Q: What chemical problem does this site pose for a binder?

A: The target is a bifunctional riboflavin kinase/FMN adenylyltransferase from Rikenellaceae, possibly just one domain. The site mixes hydrophobic helix surface with acidic and basic side chains, so a binder must cover the former without stranding the charges. Every structure and outcome here is a computed prediction, not an experimental measurement.

Q: The target sequence is: MRVFHGFDALPHFVRPAVTVGSYDGVHLGHRALIGRLIAEARANGGESIVLTFEPHPRITLGKAEGLRLLTTLDEKTALLEELGVDNVIVIPFDRAFSALSGEEFADDYLIGKVGAETLVAGYNHRFGHDRIDCDTLAASGRLRVVKVGPCRVDGEHVSSTVIRRLLDEGKTAEAELLLGYSLQTEK

The starting nanobody is: QVQLVESGGGLVQAGGSLRLSCAASGFTVSTNAMWWYRQAPGKEREWVAAISGRSGFTWYADSVKGRFTISRDNAKNTVYLQMNSLKPEDTAVYYCNVRLISSRGALYDYWGQGTQVTVSA

A model of the two together, with the target as the first chain:
């Protein structure tokens, strides 16, 4: 797996499929989406790319009160490599980047810098400060958009928020079921 | 030399079962994500199932979920696809796949020659 910081020194990617998110914890819901990403990329001999953020967007936006990160950047990249992701782009998420519209992000970065052909995203994902949806991006005809439905375990939505709540309540075993791995890993 | 050799295909009646094998050499299946694809005549190659490296997480295409199971035997360096409740629409050549990174950082796809599965009505 190749890891890039920012967009300034990217190689040419072969028919890339991309996904964008914080992916904190790389939980079962994230893995379902990332599994679909890799499948879409490899079907046509292309590359998979995960775009993630450092720091977490809630930190940069001043919304980090009560935020408990589930993984360090190194832990997140190690989990992504295990799944078979080809490339990770770590976006330095500053105030200037947070001001982009969803269309500016798609046009200038996903297409212009990365050369993305396919976007794989959660069905409820929003892009840019204007919070445009996948259907808006798909209608532009610039990208093929693949939507991935929610991941559920025992009827409950898997999310980083649910996992953080379980950990705060001391329900470590239940949190590990949604993560799909043990939190006993040391550095 | 990286090699993938699929086996276990054949002719089976609808509702039957087959187990495919993918014998790997030149790399370790326990530390690399392994993938099954299939291709029917006149169709594009489609994903079927995958298993992750160390943790062994499994994923399935919706068309096979609940009927197919991917597994591995690390001692034999082999990946399996157990196919149950087979349907005529499962008729295809089945391929296993791995993607490896070279010493120079280039990504390489390795495919086996495939094994034919034919499901009769």
């Amino acid at each position: 797996m190749r890891v890039f910081h920012g967009f300034d020194a990217l190689p040419h990617f072969v028919r890339p499929a991309v996904t964008v998110g914080s992916y904190d914890g790389v939980h079962l819901g994230h893995r379902a989406l990332i599994g679909r990403l890799i499948a879409e990329a490899r079907a046509n001999g292309g590359e998979s790319i995960v775009l993630t953020f450092e720091p977490h967007p809630r930190i940069t936006l001043g919304k980090a009160e009560g935020l408990r990160l589930l993984t360090t950047l190194d832990e997140k990249t190690a989990l992504l490599e295990e799944l078979g992701v080809d490339n990770v782009i770590v976006i330095p998420f500053d105030r200037a980047f947070s001001a982009l519209s969803g269309e500016e992000f798609a046009d200038d970065y996903l297409i212009g810098k990365v050369g993305a052909e396919t976007l794989v995203a959660g069905y409820n994902h929003r892009f840019g400060h204007d919070r445009i949806d996948c259907d808006t991006l798909a209608a532009s005809g610039r990208l093929r958009v693949v939507k991935v439905g929610p991941c559920r375990v025992d009827g409950e939505h898997v999310s980083s928020t649910v996992i953080r709540r379980l950990l705060d309540e001391g329900k470590t075993a239940e949190a590990e079921l949604l993560l799909g791995y043990s939190l006993q890993t040391e550095k | 030399q990286v090699q993938l050799v699929e086996s276990g295909g054949g002719l089976v009646q609808a509702g039957g079962s087959l187990r495919l094998s993918c014998a790997a050499s030149g790399f370790t299946v326990s530390t690399n994500a392994m993938w099954w694809y299939r291709q029917a005549p006149g169709k594009e190659r489609e994903w079927v199932a995958a298993i992750s490296g160390r943790s062994g997480f499994t994923w399935y295409a919706d068309s096979v979920k609940g009927r197919f199971t991917i597994s591995r035997d690390n001692a034999k360096n082999t990946v399996y696809l157990q196919m149950n409740s087979l349907k005529p629409e499962d008729t295809a050549v089945y391929y296993c796949n791995v993607r490896l990174i070279s010493s120079r950082g280039a990504l390489y796809d390795y495919w086996g020659q495939g094994t034919q599965v034919t499901v009769s009505a």

With each chain numbered sequentially, what happens with S52K and F57H? In the binder's CDR2, S52 rests against target L83, and F57 against target R31.

A: The pair is predicted to be very damaging, and no reliable binding mode emerges. Lysine may be too long and charged to sit beside L83, though histidine could also be responsible.

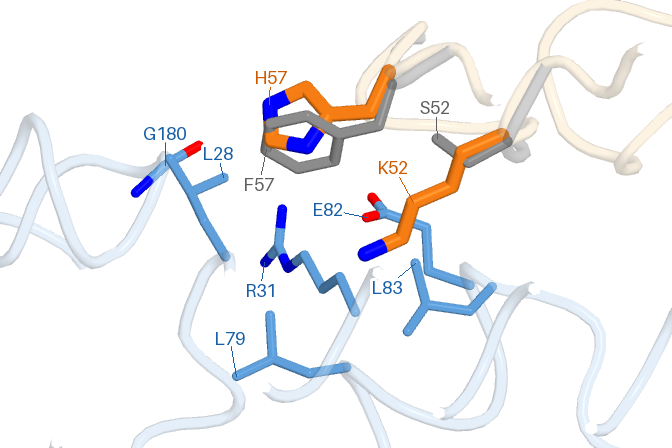
S52K and F57H overlaid on the earlier pose near R31, E82 and L83, with old side chains gray, new ones orange and target residues blue. Each close-up shows one of several predicted models, with close polar atoms joined by dashes; the description keeps to bonds found in a majority of the models.

Q: What about S55K with I101V? S55 in CDR2 hydrogen-bonds to target E82, while I101 in CDR3 only grazes target M1.

A: This variant is expected to be a stronger binder and becomes the template, the design that further substitutions build on. K55 keeps a backbone hydrogen bond to E82 and adds a salt bridge to target E186, while V101 makes no lasting contact. A positive charge plausibly suits these acids, though neither substitution is isolated.

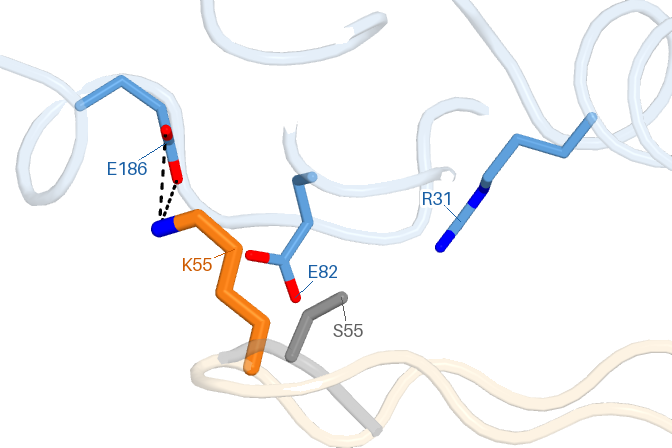
S55K with target R31, E82 and E186.

Q: G53 in CDR2 just brushes target E82. How does G53A fare?

A: It is predicted to be damaging. A53 lies against E82 and forms a backbone-to-backbone hydrogen bond with it, but binder S52 loses its own hold on E82. The trade appears unfavorable in this loop.

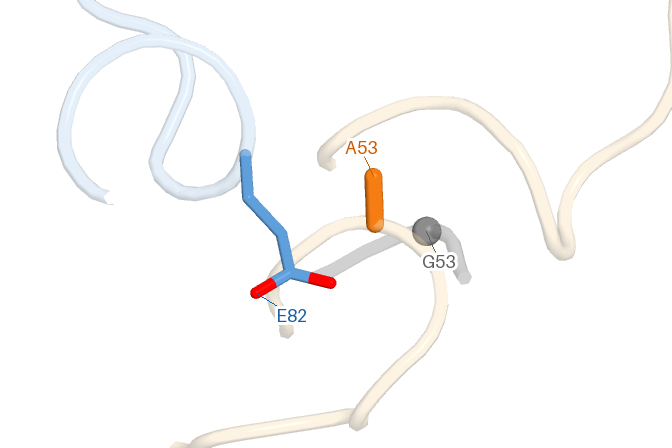
G53A beside target E82.

Q: And G53A together with G105N, where the CDR3 glycine has no stable contact?

A: The prediction is a weaker binder than the template. A53 again bonds to the E82 backbone, and N105 finds no partner. K55 gains a salt bridge to E82, but both it and S52 lose hydrogen bonds there, which may outweigh the gain.

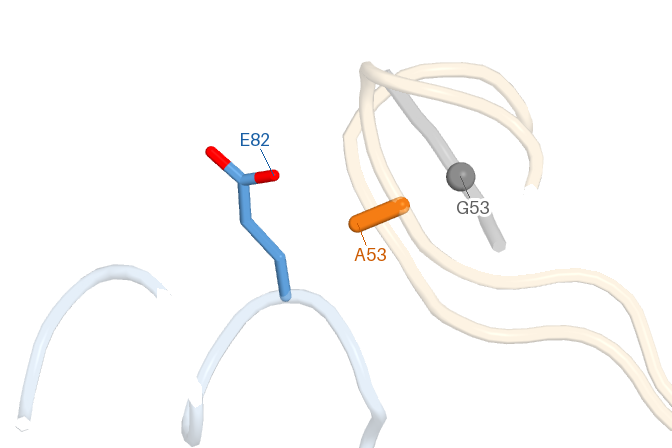
The G53A substitution of this pair, with target E82.

Q: Suppose G105N is paired with S52T, replacing a serine that touches and hydrogen-bonds to target E82?

A: That is predicted to be advantageous, and both enter the template. The pose shifts: T52 hydrogen-bonds to the target backbone at E82 and L83 and nestles against L83 and G84. N105 meets target R2, with a backbone hydrogen bond, and framework Y37 bonds to target R42. Threonine's extra methyl may settle the loop, but the credit cannot be divided.

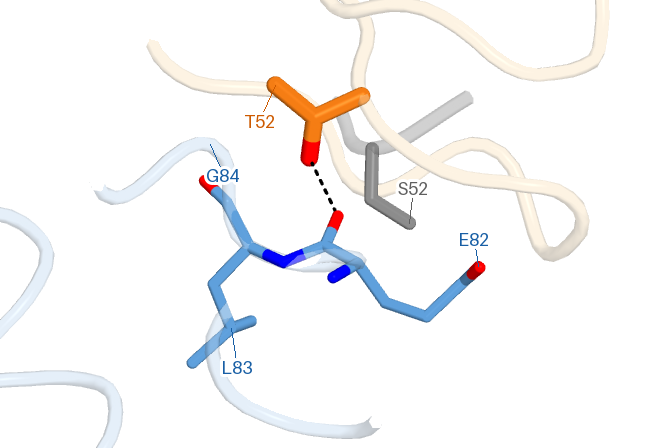
S52T with target E82, L83 and G84.

Q: In CDR3, R99 forms a salt bridge with target D86, bonds to the G46 backbone and lies against R42, a like charge. L107 covers target R2, E47 and D86. What do R99S and L107I do?

A: They are predicted to be severely damaging, leaving no dependable pose. Serine lacks the reach and charge to pair with D86, which probably matters more than relieving repulsion from R42. Isoleucine may contribute too.

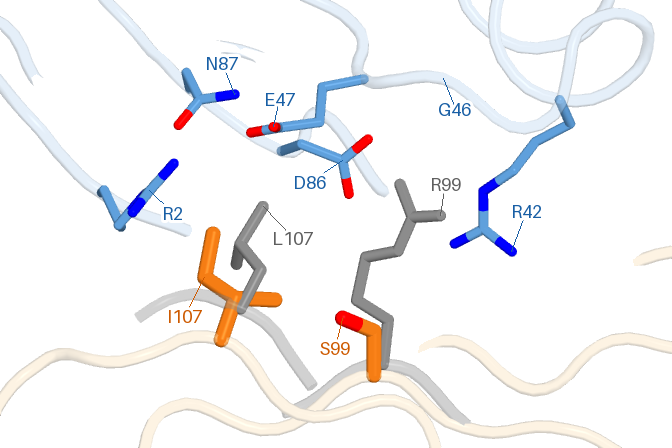
R99S and L107I overlaid on the earlier pose near target R2, R42, G46, E47 and D86.

Q: What if L107I comes with N105D, changing the asparagine that contacts target R2?

A: A much weaker binder is expected. D105 makes no lasting contact, even though its charge complements arginine. I107 still touches E47 and D86 but not R2, and binder V101 leaves M1. The hold on the target's N-terminus seems to loosen.

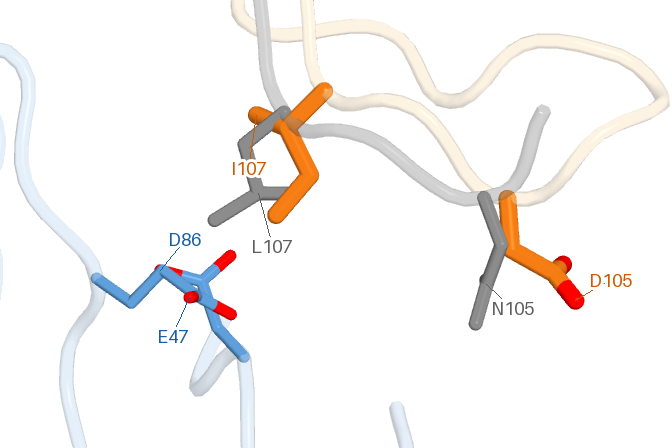
N105D and L107I with target E47 and D86, the old binder overlaid on the new pose.

Q: How about R99L, at the D86 salt bridge, plus A106L, at a CDR3 alanine that skims target R2?

A: The combination is predicted to be highly damaging, with no trustworthy placement. Leucine offers bulk but, like serine, no charge or side-chain hydrogen bonds. That points to a need for arginine at 99, though both replacements come with a second change.

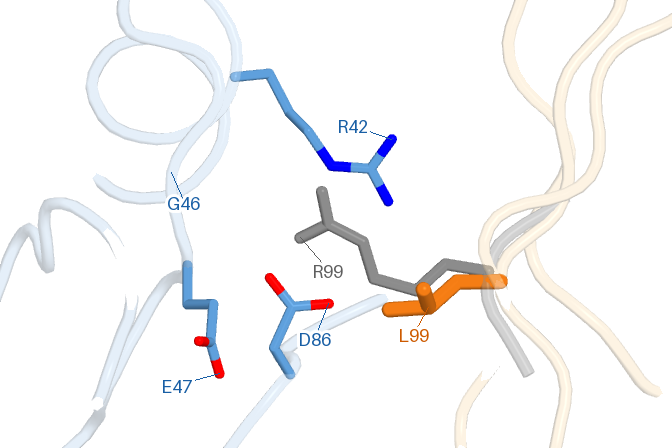
R99L overlaid on the earlier pose near target R42, G46, E47 and D86.

Q: In the current template, G53 bonds backbone-to-backbone with target E82. What does G53A do here?

A: It is expected to bind far more weakly. A53 keeps that bond, but T52 loses its hydrogen bonds to the target backbone and its contact with G84. The added methyl may nudge its neighbor out of place.

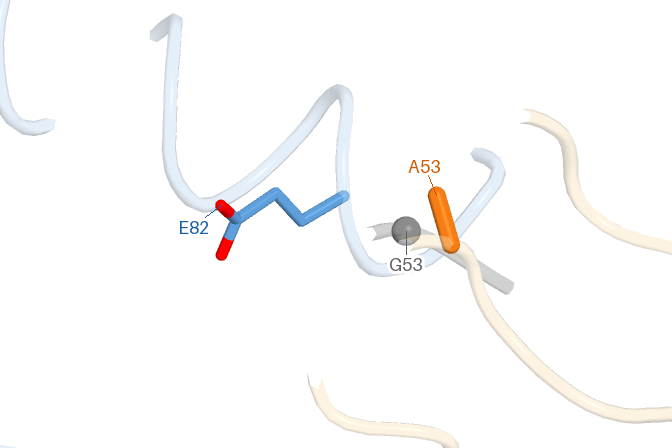
G53A in the T52 template, with target E82.

Q: What of T52L and D109I? T52 holds the target's E82 to G84 stretch, and D109 in CDR3 hardly reaches target R42.

A: Together they are predicted to be very damaging, and no convincing complex forms. Leucine, like lysine, may be too large for position 52, and it has no hydroxyl. Losing an acid near R42 could also hurt.

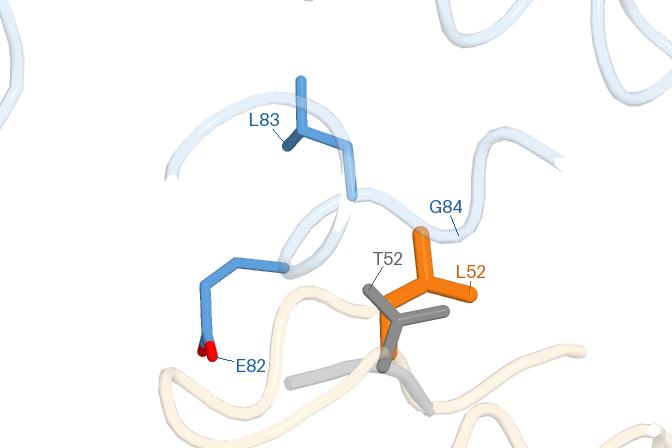
T52L overlaid on the earlier pose beside target E82, L83 and G84.

Q: And T52S at that same spot, with V101A, where valine now leans on target M1 and R2?

A: This variant is predicted to be a weaker binder. The pose shifts, S52 engages E82 instead of L83 and G84, and A101 makes no stable contact. Binder Y37 also releases R42. Both smaller side chains plausibly leave gaps.

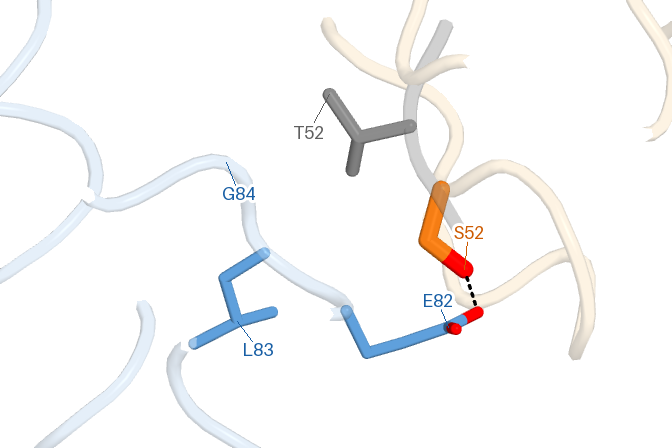
T52S with target E82, L83 and G84.

Q: R54 in CDR2 lies against target E82 and bonds to it through its backbone, while D109 sits marginally near R42. What follows from R54G and D109R?

A: The prediction is a heavily damaging change, without a credible pose. Glycine removes a positive side chain beside E82 and may loosen the loop, while R109 could repel R42.

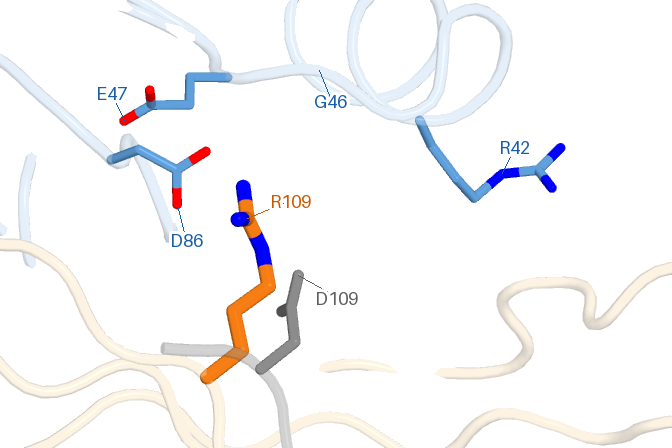
D109R with target R42, G46, E47 and D86.

Q: What about R54Y and L107F, at the residues against E82 and against R2, E47 and D86, respectively?

A: A far weaker binder is expected, and its position cannot be modelled reliably. Tyrosine gives up the charge near E82, and a rigid phenyl ring may not fit where leucine does. Either could be the cause.

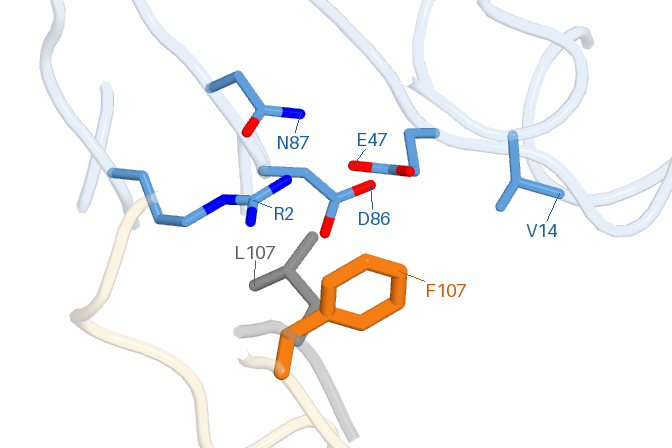
L107F overlaid on the earlier pose near target R2, E47, D86 and N87.

Q: K55 now only skirts target E82 and Y181, and Y108 in CDR3 has no regular partner. How do K55R and Y108R fare?

A: They are predicted to be advantageous and are carried forward. R55 forms a salt bridge with E82, although R54 loses its backbone bond there. R108 makes no persistent contact, so the broad guanidinium group at 55 is the likelier, but unproven, source of the gain.

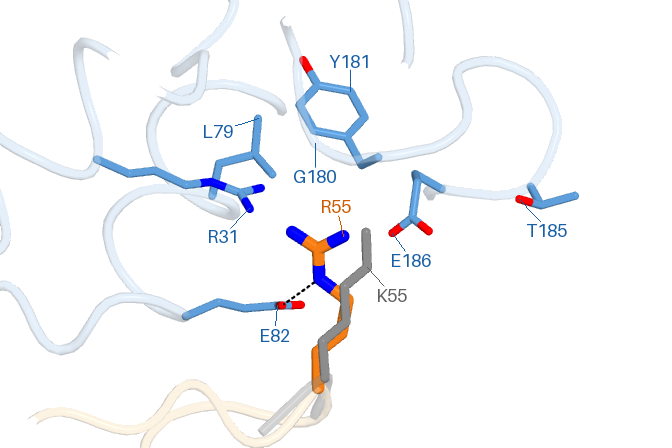
K55R with target R31, E82, G180, Y181 and E186.

Q: What happens with R55G, at that salt bridge, and N97E, where the CDR3 asparagine hydrogen-bonds to target R42?

A: This is expected to be a much weaker binder. E97 forms a salt bridge with R42, but G55 scarcely meets E82, the pose shifts, and T52 loses its bond to L83. The new ion pair apparently cannot make up for the disturbance in CDR2.

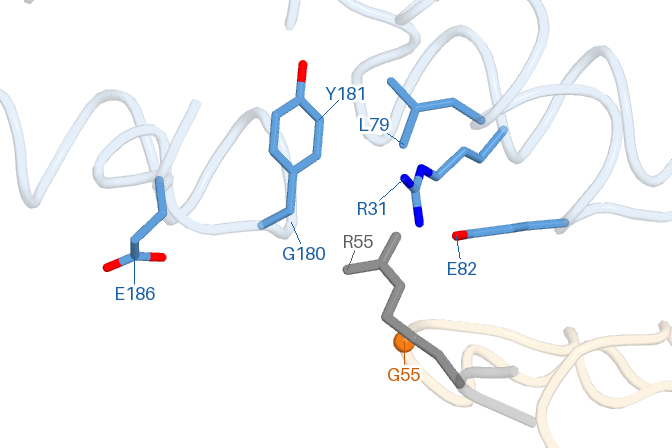
R55G with target R31, E82, G180 and Y181.

Q: G53 still bonds to the backbone of target E82. What does G53A do alongside R55 and R108?

A: Here it is predicted to be advantageous and joins the template. A53 keeps the bond and presses against E82, as do R54 and R55, the latter adding a backbone hydrogen bond. T52 loses the same contacts as in the previous G53A variant, so that loss alone cannot explain the outcomes. Arginine at 55 may let the loop compensate by closing around E82.

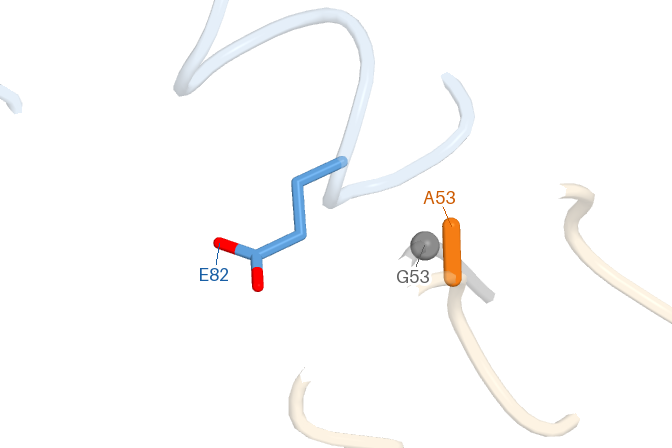
G53A in the R55 template, with target E82.

Q: And V101S, replacing the valine against target M1 and R2?

A: On its own, it is predicted to be strongly damaging. S101 has no lasting contact, and distant hydrogen bonds from Y37 to target R42 and from R55 to target G180 disappear. Valine's hydrophobic contact probably steadies the whole pose.

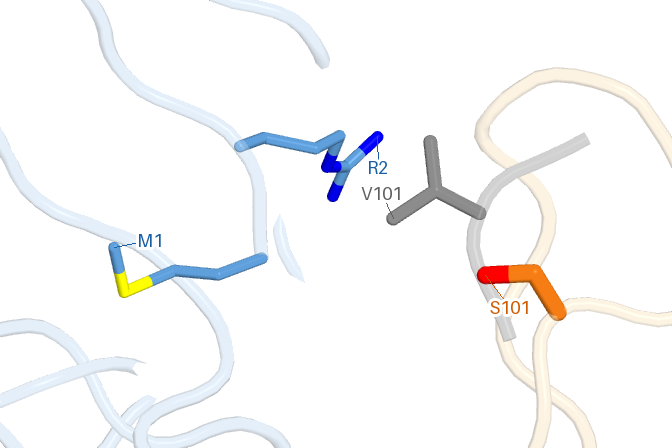
V101S with target M1 and R2.

Q: Which design comes out best overall?

A: The one carrying S52T, G53A, S55R, I101V, G105N and Y108R. It has a confidently modelled interface and is expected to be a far stronger binder than the start.

Its sequence is: QVQLVESGGGLVQAGGSLRLSCAASGFTVSTNAMWWYRQAPGKEREWVAAITARRGFTWYADSVKGRFTISRDNAKNTVYLQMNSLKPEDTAVYYCNVRLVSSRNALRDYWGQGTQVTVSA

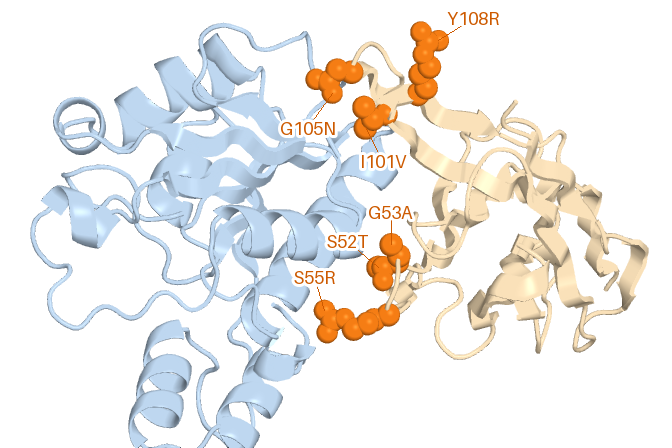
The final complex, with the target pale blue, the binder pale orange and side chains that differ from the start as orange spheres.

Q: What does this target want from a binder?

A: The predictions favor a CDR2 wrapped around target E82, with a small threonine at 52 and arginines at 54 and 55. Alanine at 53 helps only in the template containing R55 and R108. The binder's aromatic W35, W47, F57 and W59 cover the helical surface around target I38, A39 and L83, while Y37 and N97 hydrogen-bond to target R42. In CDR3, the models favor arginine at 99 for target D86, and valine at 101, neutral asparagine at 105 and leucine at 107 around the target's N-terminus.

They disfavor shrinking V101 and, on the evidence of paired substitutions, bulk at 52, reshaping L107, or removing the positive charge at 54, 55 or 99. A new salt bridge does not guarantee a predicted gain if the surrounding contacts slip.